Researcher: The target is an antibiotic biosynthesis monooxygenase from Actinomycetota, and the binder is a 94-residue minibinder.

Target sequence: MSEQGGPLFLVVTIKPRPDKRAEAEAQLQSMRRHTLEEPGCVFMHLVQPEDDPDNWVMLEMFRSRAAWNEHMRQPYNTEGNKILEDLLREPSDLRFLTEK

Starting binder: SSVDEFLEILKEAAEMLKEAQEKEEVTLTAYKEDDEAVVKVTAKGGGAMRMIYADIELSEEALEDIKSAINGLGGIEAYFDENNNLVIEPRRRR

The predicted pose of the binder on its target:
């Protein structure tokens, strides 16, 4: 399998239910804290777009695609996504970016 | 080509499905939306996400070729659903 070589960036759009925002934030921050302990995770930032009150963005950087694949295998990520299903209006959108 | 890169992404995901944990079944659904390639990942116990690949142009012919390549891997089945989305899942025993 190709390693892709360079770092991998993600822009993840997260769509919390209005009445579940506190719970969604807590769950996402728990998953973020675990992910930041991975050697392959460089940063994760849960942010709110200034002009979009309904959605959040997780800005993520991993050292490689292989690092991101390993992250996706982690139980806190898989179990966290199951919990999020009831807290989100619809599935999150993950957009992959590579550095120029 | 970008379609070849997408096929490799799907092959890797399909291999992971063959190794799926006993406690969870995962289905991949691949389709084109707004000139983007999308892979929706759905787990039996809940949880879904959409992976979006903007630089991949998918034609009906490309999706047919991808379906055939995935079916050639063994242990995995790929087929089009009623909405013409390409479904990829582990071959199951009933």
């Amino acid at each position: 399998m190709s390693e892709q070589g360079g770092p991998l960036f993600l822009v993840v759009t997260i769509k919390p239910r209005p009445d579940k925002r506190a719970e969604a934030e807590a769950q996402l921050q728990s998953m973020r804290r675990h992910t930041l302990e991975e050697p392959g995770c460089v940063f994760m930032h849960l942010v709110q777009p200034e002009d979009d009150p309904d959605n959040w963005v997780m800005l993520e950087m991993f050292r490689s695609r292989a690092a991101w694949n390993e992250h996706m295998r982690q139980p806190y990520n898989t179990e966290g996504n199951k919990i999020l299903e009831d807290l989100l209006r619809e599935p999150s959108d993950l957009r992959f970016l590579t550095e120029k | 080509s970008s379609v070849d890169e997408f096929l490799e992404i799907l092959k890797e995901a399909a291999e992971m499905l063959k190794e799926a944990q006993e406690k969870e079944e995962v289905t991949l659904t691949a389709y084109k939306e707004d000139d983007e390639a999308v892979v929706k990942v759905t787990a039996k116990g809940g949880g879904a996400m959409r992976m979006i690949y903007a630089d991949i142009e998918l034609s009906e012919e490309a999706l047919e070729d991808i379906k055939s390549a995935i079916n050639g891997l063994g242990g995995i089945e790929a087929y089009f659903d009623e909405n013409n989305n390409l479904v990829i899942e582990p071959r199951r025993r009933r």

Where does the binder sit?

Modeller: Every structure and outcome here is computed, not measured. The site comprises a target strand running from D93 to L97, the loops flanking it, and nearby helical residues such as W68, M72 and K82. The binder's third strand pairs with the target's backbone, while its first helix meets the helical part. Each mutant is compared with the template, meaning the best design so far.

Researcher: What does E64D do to the binder?

Modeller: Predicted binding is about the same, so the template stays. Position 64 is in the second helix, and neither glutamate nor the shorter aspartate keeps any contact with the target.

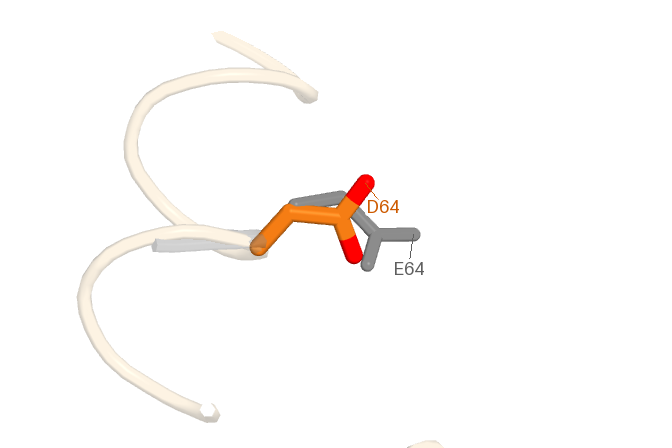
Close-up of E64D, old side chain gray and new one orange, with no target residue near enough to appear in blue. Dashes in these pictures mark polar contacts in a single prediction; the text counts only contacts that most of the models share.

Researcher: And E36S together with M49A?

Modeller: Predicted affinity decreases sharply, and both are discarded. In the template, E36 on the second strand forms a salt bridge with target R95, and M49 on the third lies against target M72 and L94. The mutant cannot be placed reliably. Losing either the charge or the hydrophobic bulk could be responsible.

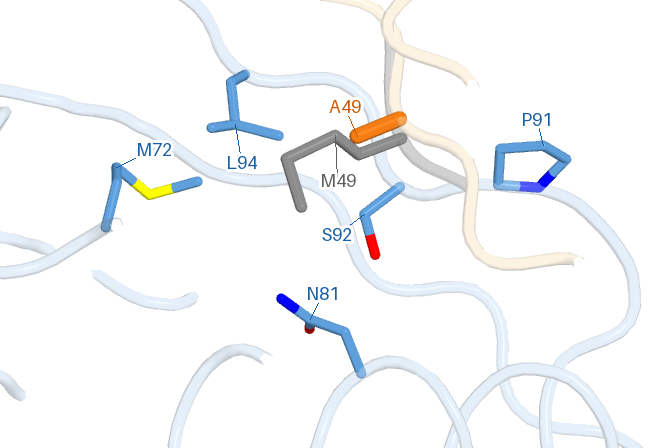
M49A beside target M72, N81, P91, S92 and L94.

Researcher: What about M49E alone?

Modeller: It is a far poorer predicted binder, so methionine stays. No dependable binding arrangement emerges. Glutamate is close to methionine in length but would bring a charge against target M72 and L94, which suggests that this patch needs a nonpolar partner.

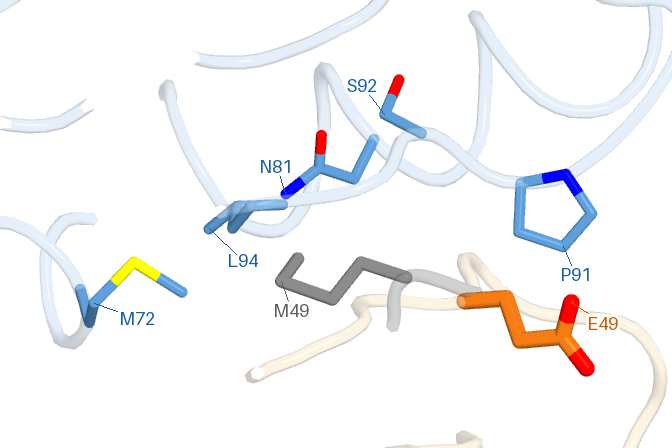
M49E laid onto the earlier design's pose, near target M72, N81 and L94.

Researcher: How does E12N with A48E fare?

Modeller: The predicted effect is negative, and the template stands. E12 in the first helix hydrogen bonds to target N69, a link the shorter asparagine does not maintain. Loop position 48 rests on target P91 as either alanine or glutamate. The lost bond is a plausible cause, but the new charge at 48 could also matter.

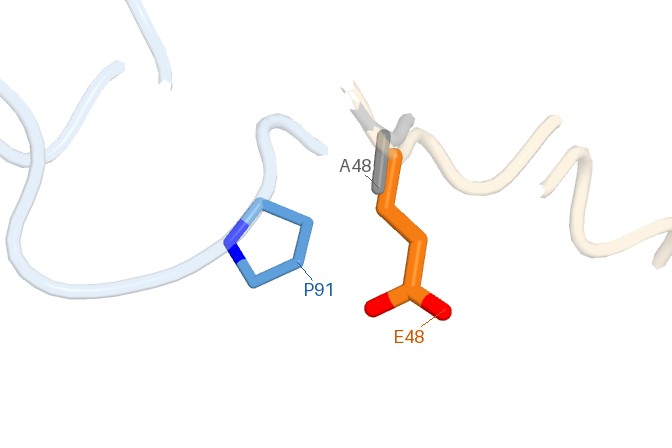
A48E next to target P91.

Researcher: What happens with I52V?

Modeller: Predicted binding is much weaker, so isoleucine remains. I52 in the third strand lies across target D93 and R95, and its backbone hydrogen bonds to that of target L94. With valine, the binder's placement becomes uncertain. Valine also suits strands and is only one carbon smaller, so the fit of this side chain seems to matter closely.

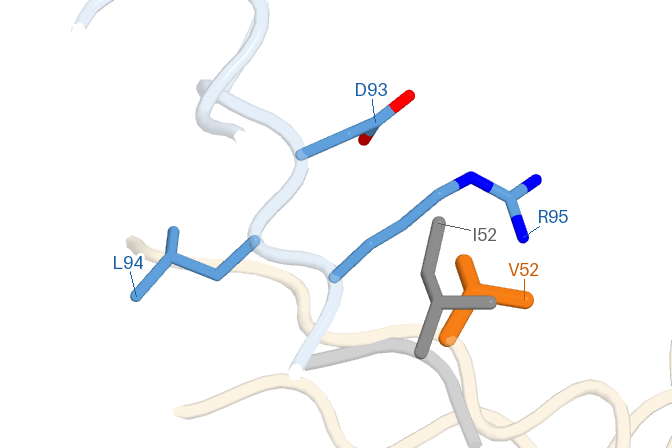
I52V laid onto the earlier design's pose, with target D93, L94 and R95.

Researcher: And E24K with M51I?

Modeller: The predicted effect is strongly negative, and neither is kept. E24 in the first helix forms a salt bridge with target K82, though it also sits near the like-charged target E79. M51 in the third strand nestles against target W68 and F96. The mutant has no trustworthy pose. Lysine might repel K82, or branched isoleucine might fit the aromatic rings less well than flexible methionine.

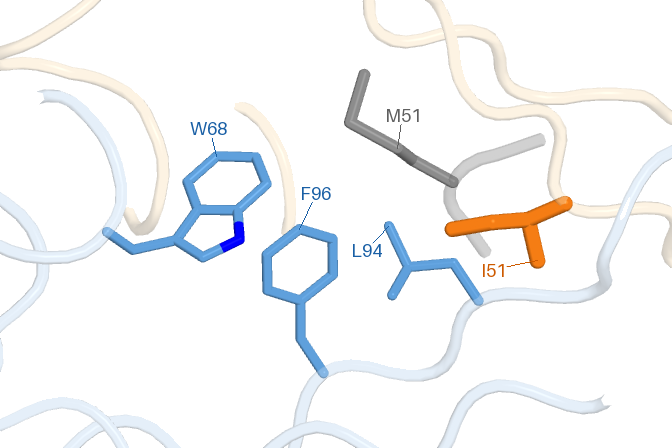
M51I with target W68, L94 and F96.

Researcher: What does V3T do?

Modeller: Predicted affinity increases, and this mutant becomes the template. Position 3, at the start of the first helix, has no lasting contact with the target before or after. Threonine is similar to valine in shape and more polar, but the contacts do not explain the gain.

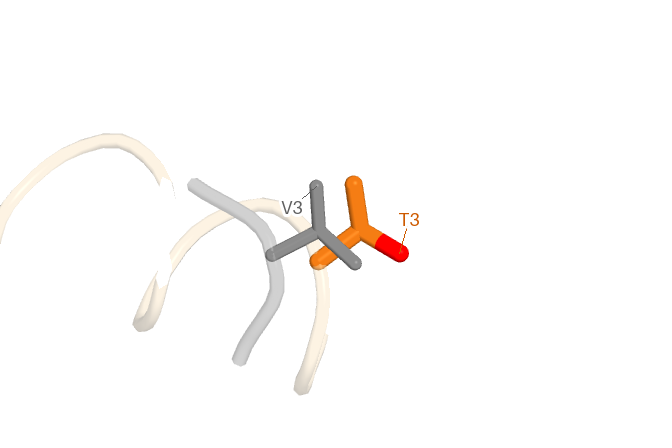
V3T, with no target residue close enough to draw.

Researcher: How about A54P?

Modeller: Predicted binding is essentially unchanged, so the template keeps alanine. In the loop after the third strand, alanine only grazes target R95, whereas proline settles against it. Binder I9 and M51 gain packing on target R65 and W68 respectively, I52 gains a backbone hydrogen bond with target F96, and R50 is no longer near the like-charged target K15. Added contacts need not improve the outcome.

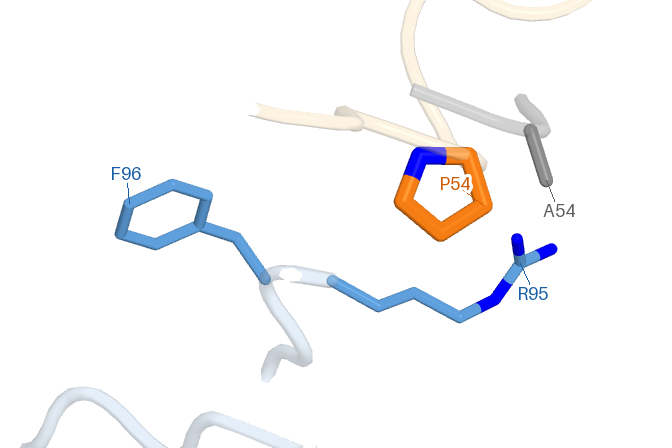
A54P beside target R95 and F96.

Researcher: And A20L?

Modeller: This is a poorer predicted binder and is set aside. Neither residue at this first-helix position steadily touches the target. Binder R50 loses its proximity to target K15, which should if anything help, so the contacts leave the decline unexplained.

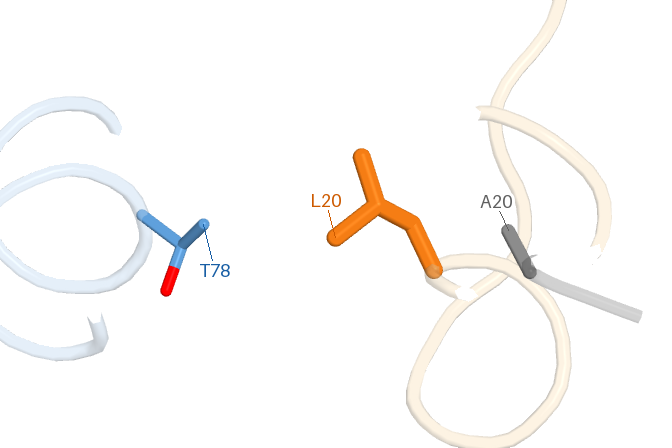
A20L with target T78.

Researcher: What comes of K18L with D65E?

Modeller: Predicted binding is stronger, and both join V3T in the template. Positions 18 and 65, in the first and second helices, make no consistent target contact in either form. Leucine and glutamate both favor helices, so an effect on the binder's own fold is possible, but the interface offers no explanation.

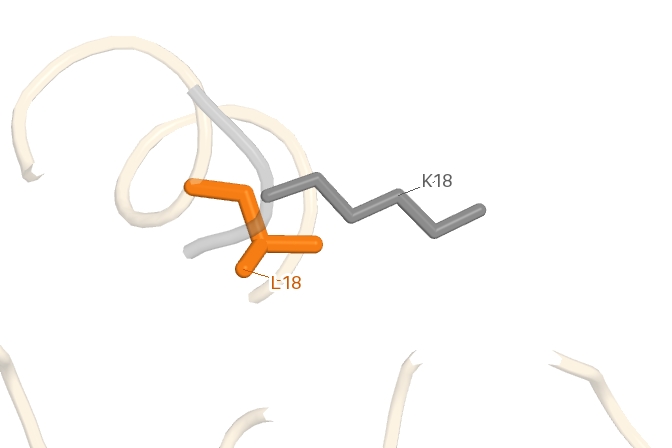
K18L, with no target residue within drawing range.

Researcher: What about K40Y, A54P, E64D and I70M together?

Modeller: The mutant is a better predicted binder, and all four enter the template. On the second strand, K40 only brushes target P91, while tyrosine packs against it, as aromatic rings often do with proline. P54 again rests on target R95. Positions 64 and 70 in the second helix stay off the interface. Binder I9, M16 and M51 gain packing on target R65, R73 and W68 respectively, and R50 is no longer close to target K15. A54P and E64D were each neutral alone, which makes Y40 an appealing explanation, but nothing separates it from I70M or a combined effect.

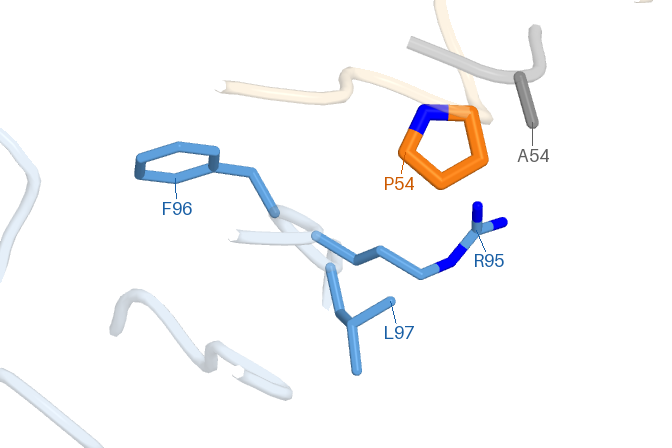
A54P with target R95, F96 and L97.

Researcher: And E19I, G46S, A48S and R50D?

Modeller: Predicted affinity decreases greatly, and the template is retained. There, E19 in the first helix forms a salt bridge with target R73. In the loop, G46 skims target K82 and E85, and A48 lies on target P91. R50 in the third strand pairs its backbone with target S92 and L94 and forms a salt bridge with target D93. The mutant finds no reliable placement. Aspartate would probably repel D93, and isoleucine cannot form a salt bridge, but no single change can be blamed.

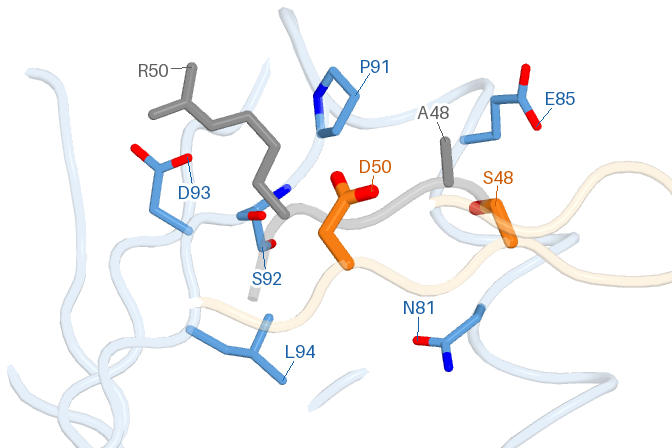
R50D and A48S laid onto the earlier design's pose, near target P91, S92, D93 and L94.

Researcher: How does E36Q with I52D turn out?

Modeller: It is a much poorer predicted binder, so both are dropped. The template's E36 pairs with the charge of target R95, while I52 covers target D93 and R95 and shares backbone hydrogen bonds with target L94 and F96. How the mutant would sit is unclear. Glutamine removes an attraction, and aspartate would put a short, acidic side chain beside D93. That fits the sensitivity seen with I52V, although E36Q may contribute.

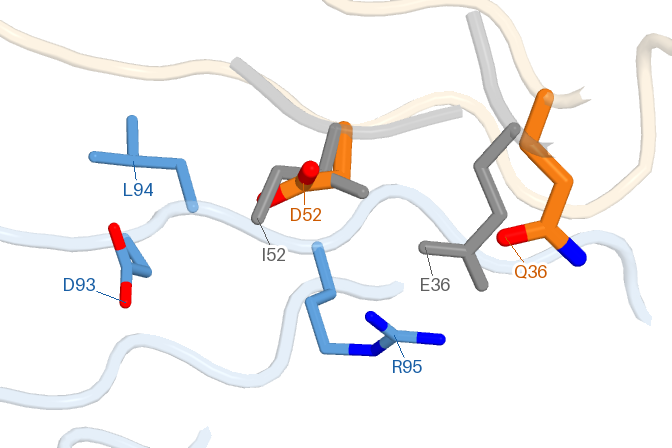
I52D and E36Q laid onto the earlier design's pose, with target D93, L94 and R95.

Researcher: What does A20L do alongside R92K?

Modeller: The predicted effect is roughly neutral, and the template stays. Neither binder position, 20 in the first helix or 92 in the tail, holds a target contact before or after. A20L was unfavorable on an earlier template, so its cost may depend on the surrounding sequence, including R92K.

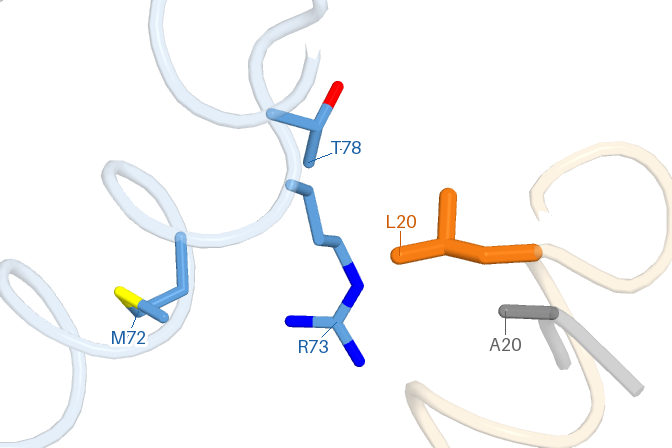
A20L with target M72, R73 and T78.

Researcher: And Y40M with A48P?

Modeller: Predicted binding is weaker, so neither is adopted. Y40 lies against target P91, which methionine hardly reaches, while position 48 keeps touching P91 as proline. Lost ring packing is a reasonable inference, though proline could also constrain the loop unfavorably.

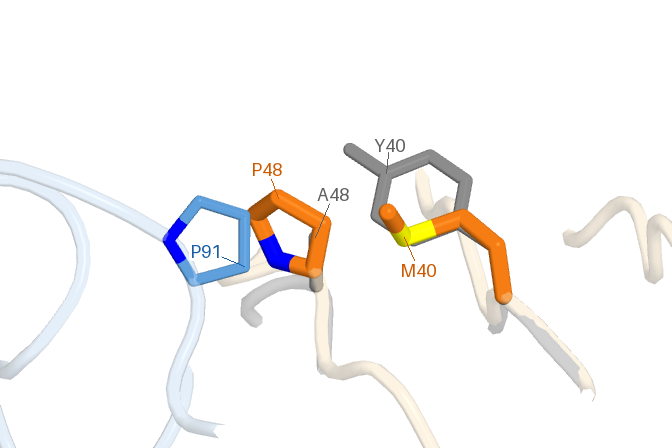
A48P and Y40M beside target P91.

Researcher: What about G45H, G47Q, P54I and D55N?

Modeller: The predicted effect is large and negative, and the template is unchanged. All four lie in loops flanking the third strand. G45 lightly touches target K82, the G47 backbone hydrogen bonds to target E85, P54 rests on target R95, and D55 just reaches target T98. The mutant has no well-defined bound position. The glycines may allow a turn that larger residues resist, but these changes cannot be disentangled.

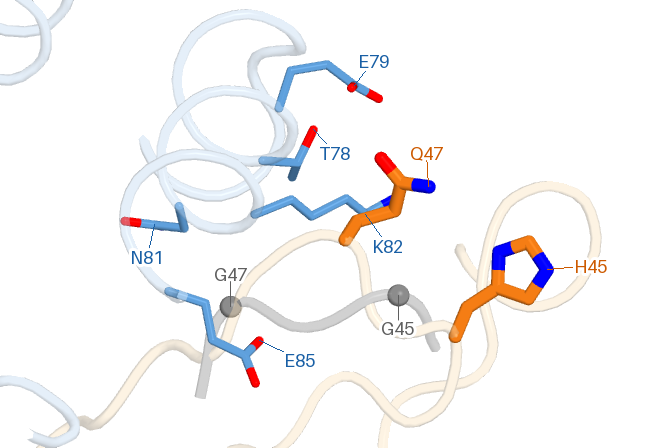
G47Q and G45H laid onto the earlier design's pose, near target N81, K82 and E85.

Researcher: Which design is best overall?

Modeller: The one carrying V3T, K18L, K40Y, A54P, E64D, D65E and I70M. It is a far better predicted binder than the starting design, and its interface is modelled with confidence.

Final binder: SSTDEFLEILKEAAEMLLEAQEKEEVTLTAYKEDDEAVVYVTAKGGGAMRMIYPDIELSEEALDEIKSAMNGLGGIEAYFDENNNLVIEPRRRR

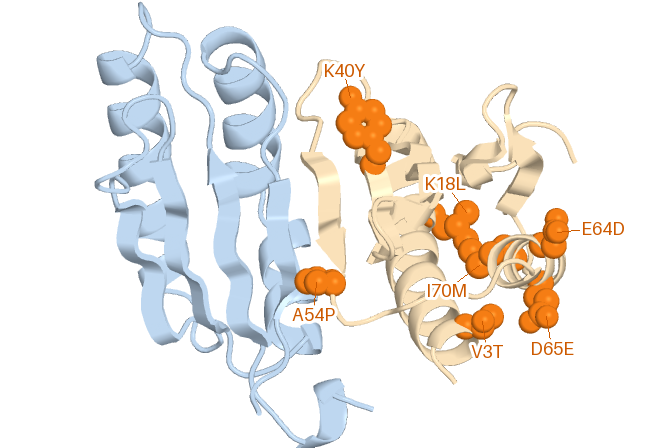
The whole final complex, target pale blue and binder pale orange, with side chains that differ from the start as orange spheres.

Researcher: So what does this target want from a binder?

Modeller: The predictions favor a strand whose backbone, at binder positions 50 and 52, pairs with target S92, L94 and F96. The clearest side-chain preferences are methionine at 49, against target M72 and L94, and isoleucine at 52, across target D93 and R95. Acidic or smaller residues are best avoided at both.

Other preferences are less certain because they come from combined changes. They include a flexible hydrophobic residue at 51 for target W68 and F96, an aromatic ring at 40 and alanine at 48 for target P91, and glycines in the loop from 45 to 47. Around this core, the predictions favor keeping binder E12's hydrogen bond to target N69, along with complementary charges: binder E19, E24 and E36 facing target R73, K82 and R95 respectively, and binder R50 facing target D93. They argue against removing or reversing those charges, since every mutant that does so is a far poorer predicted binder.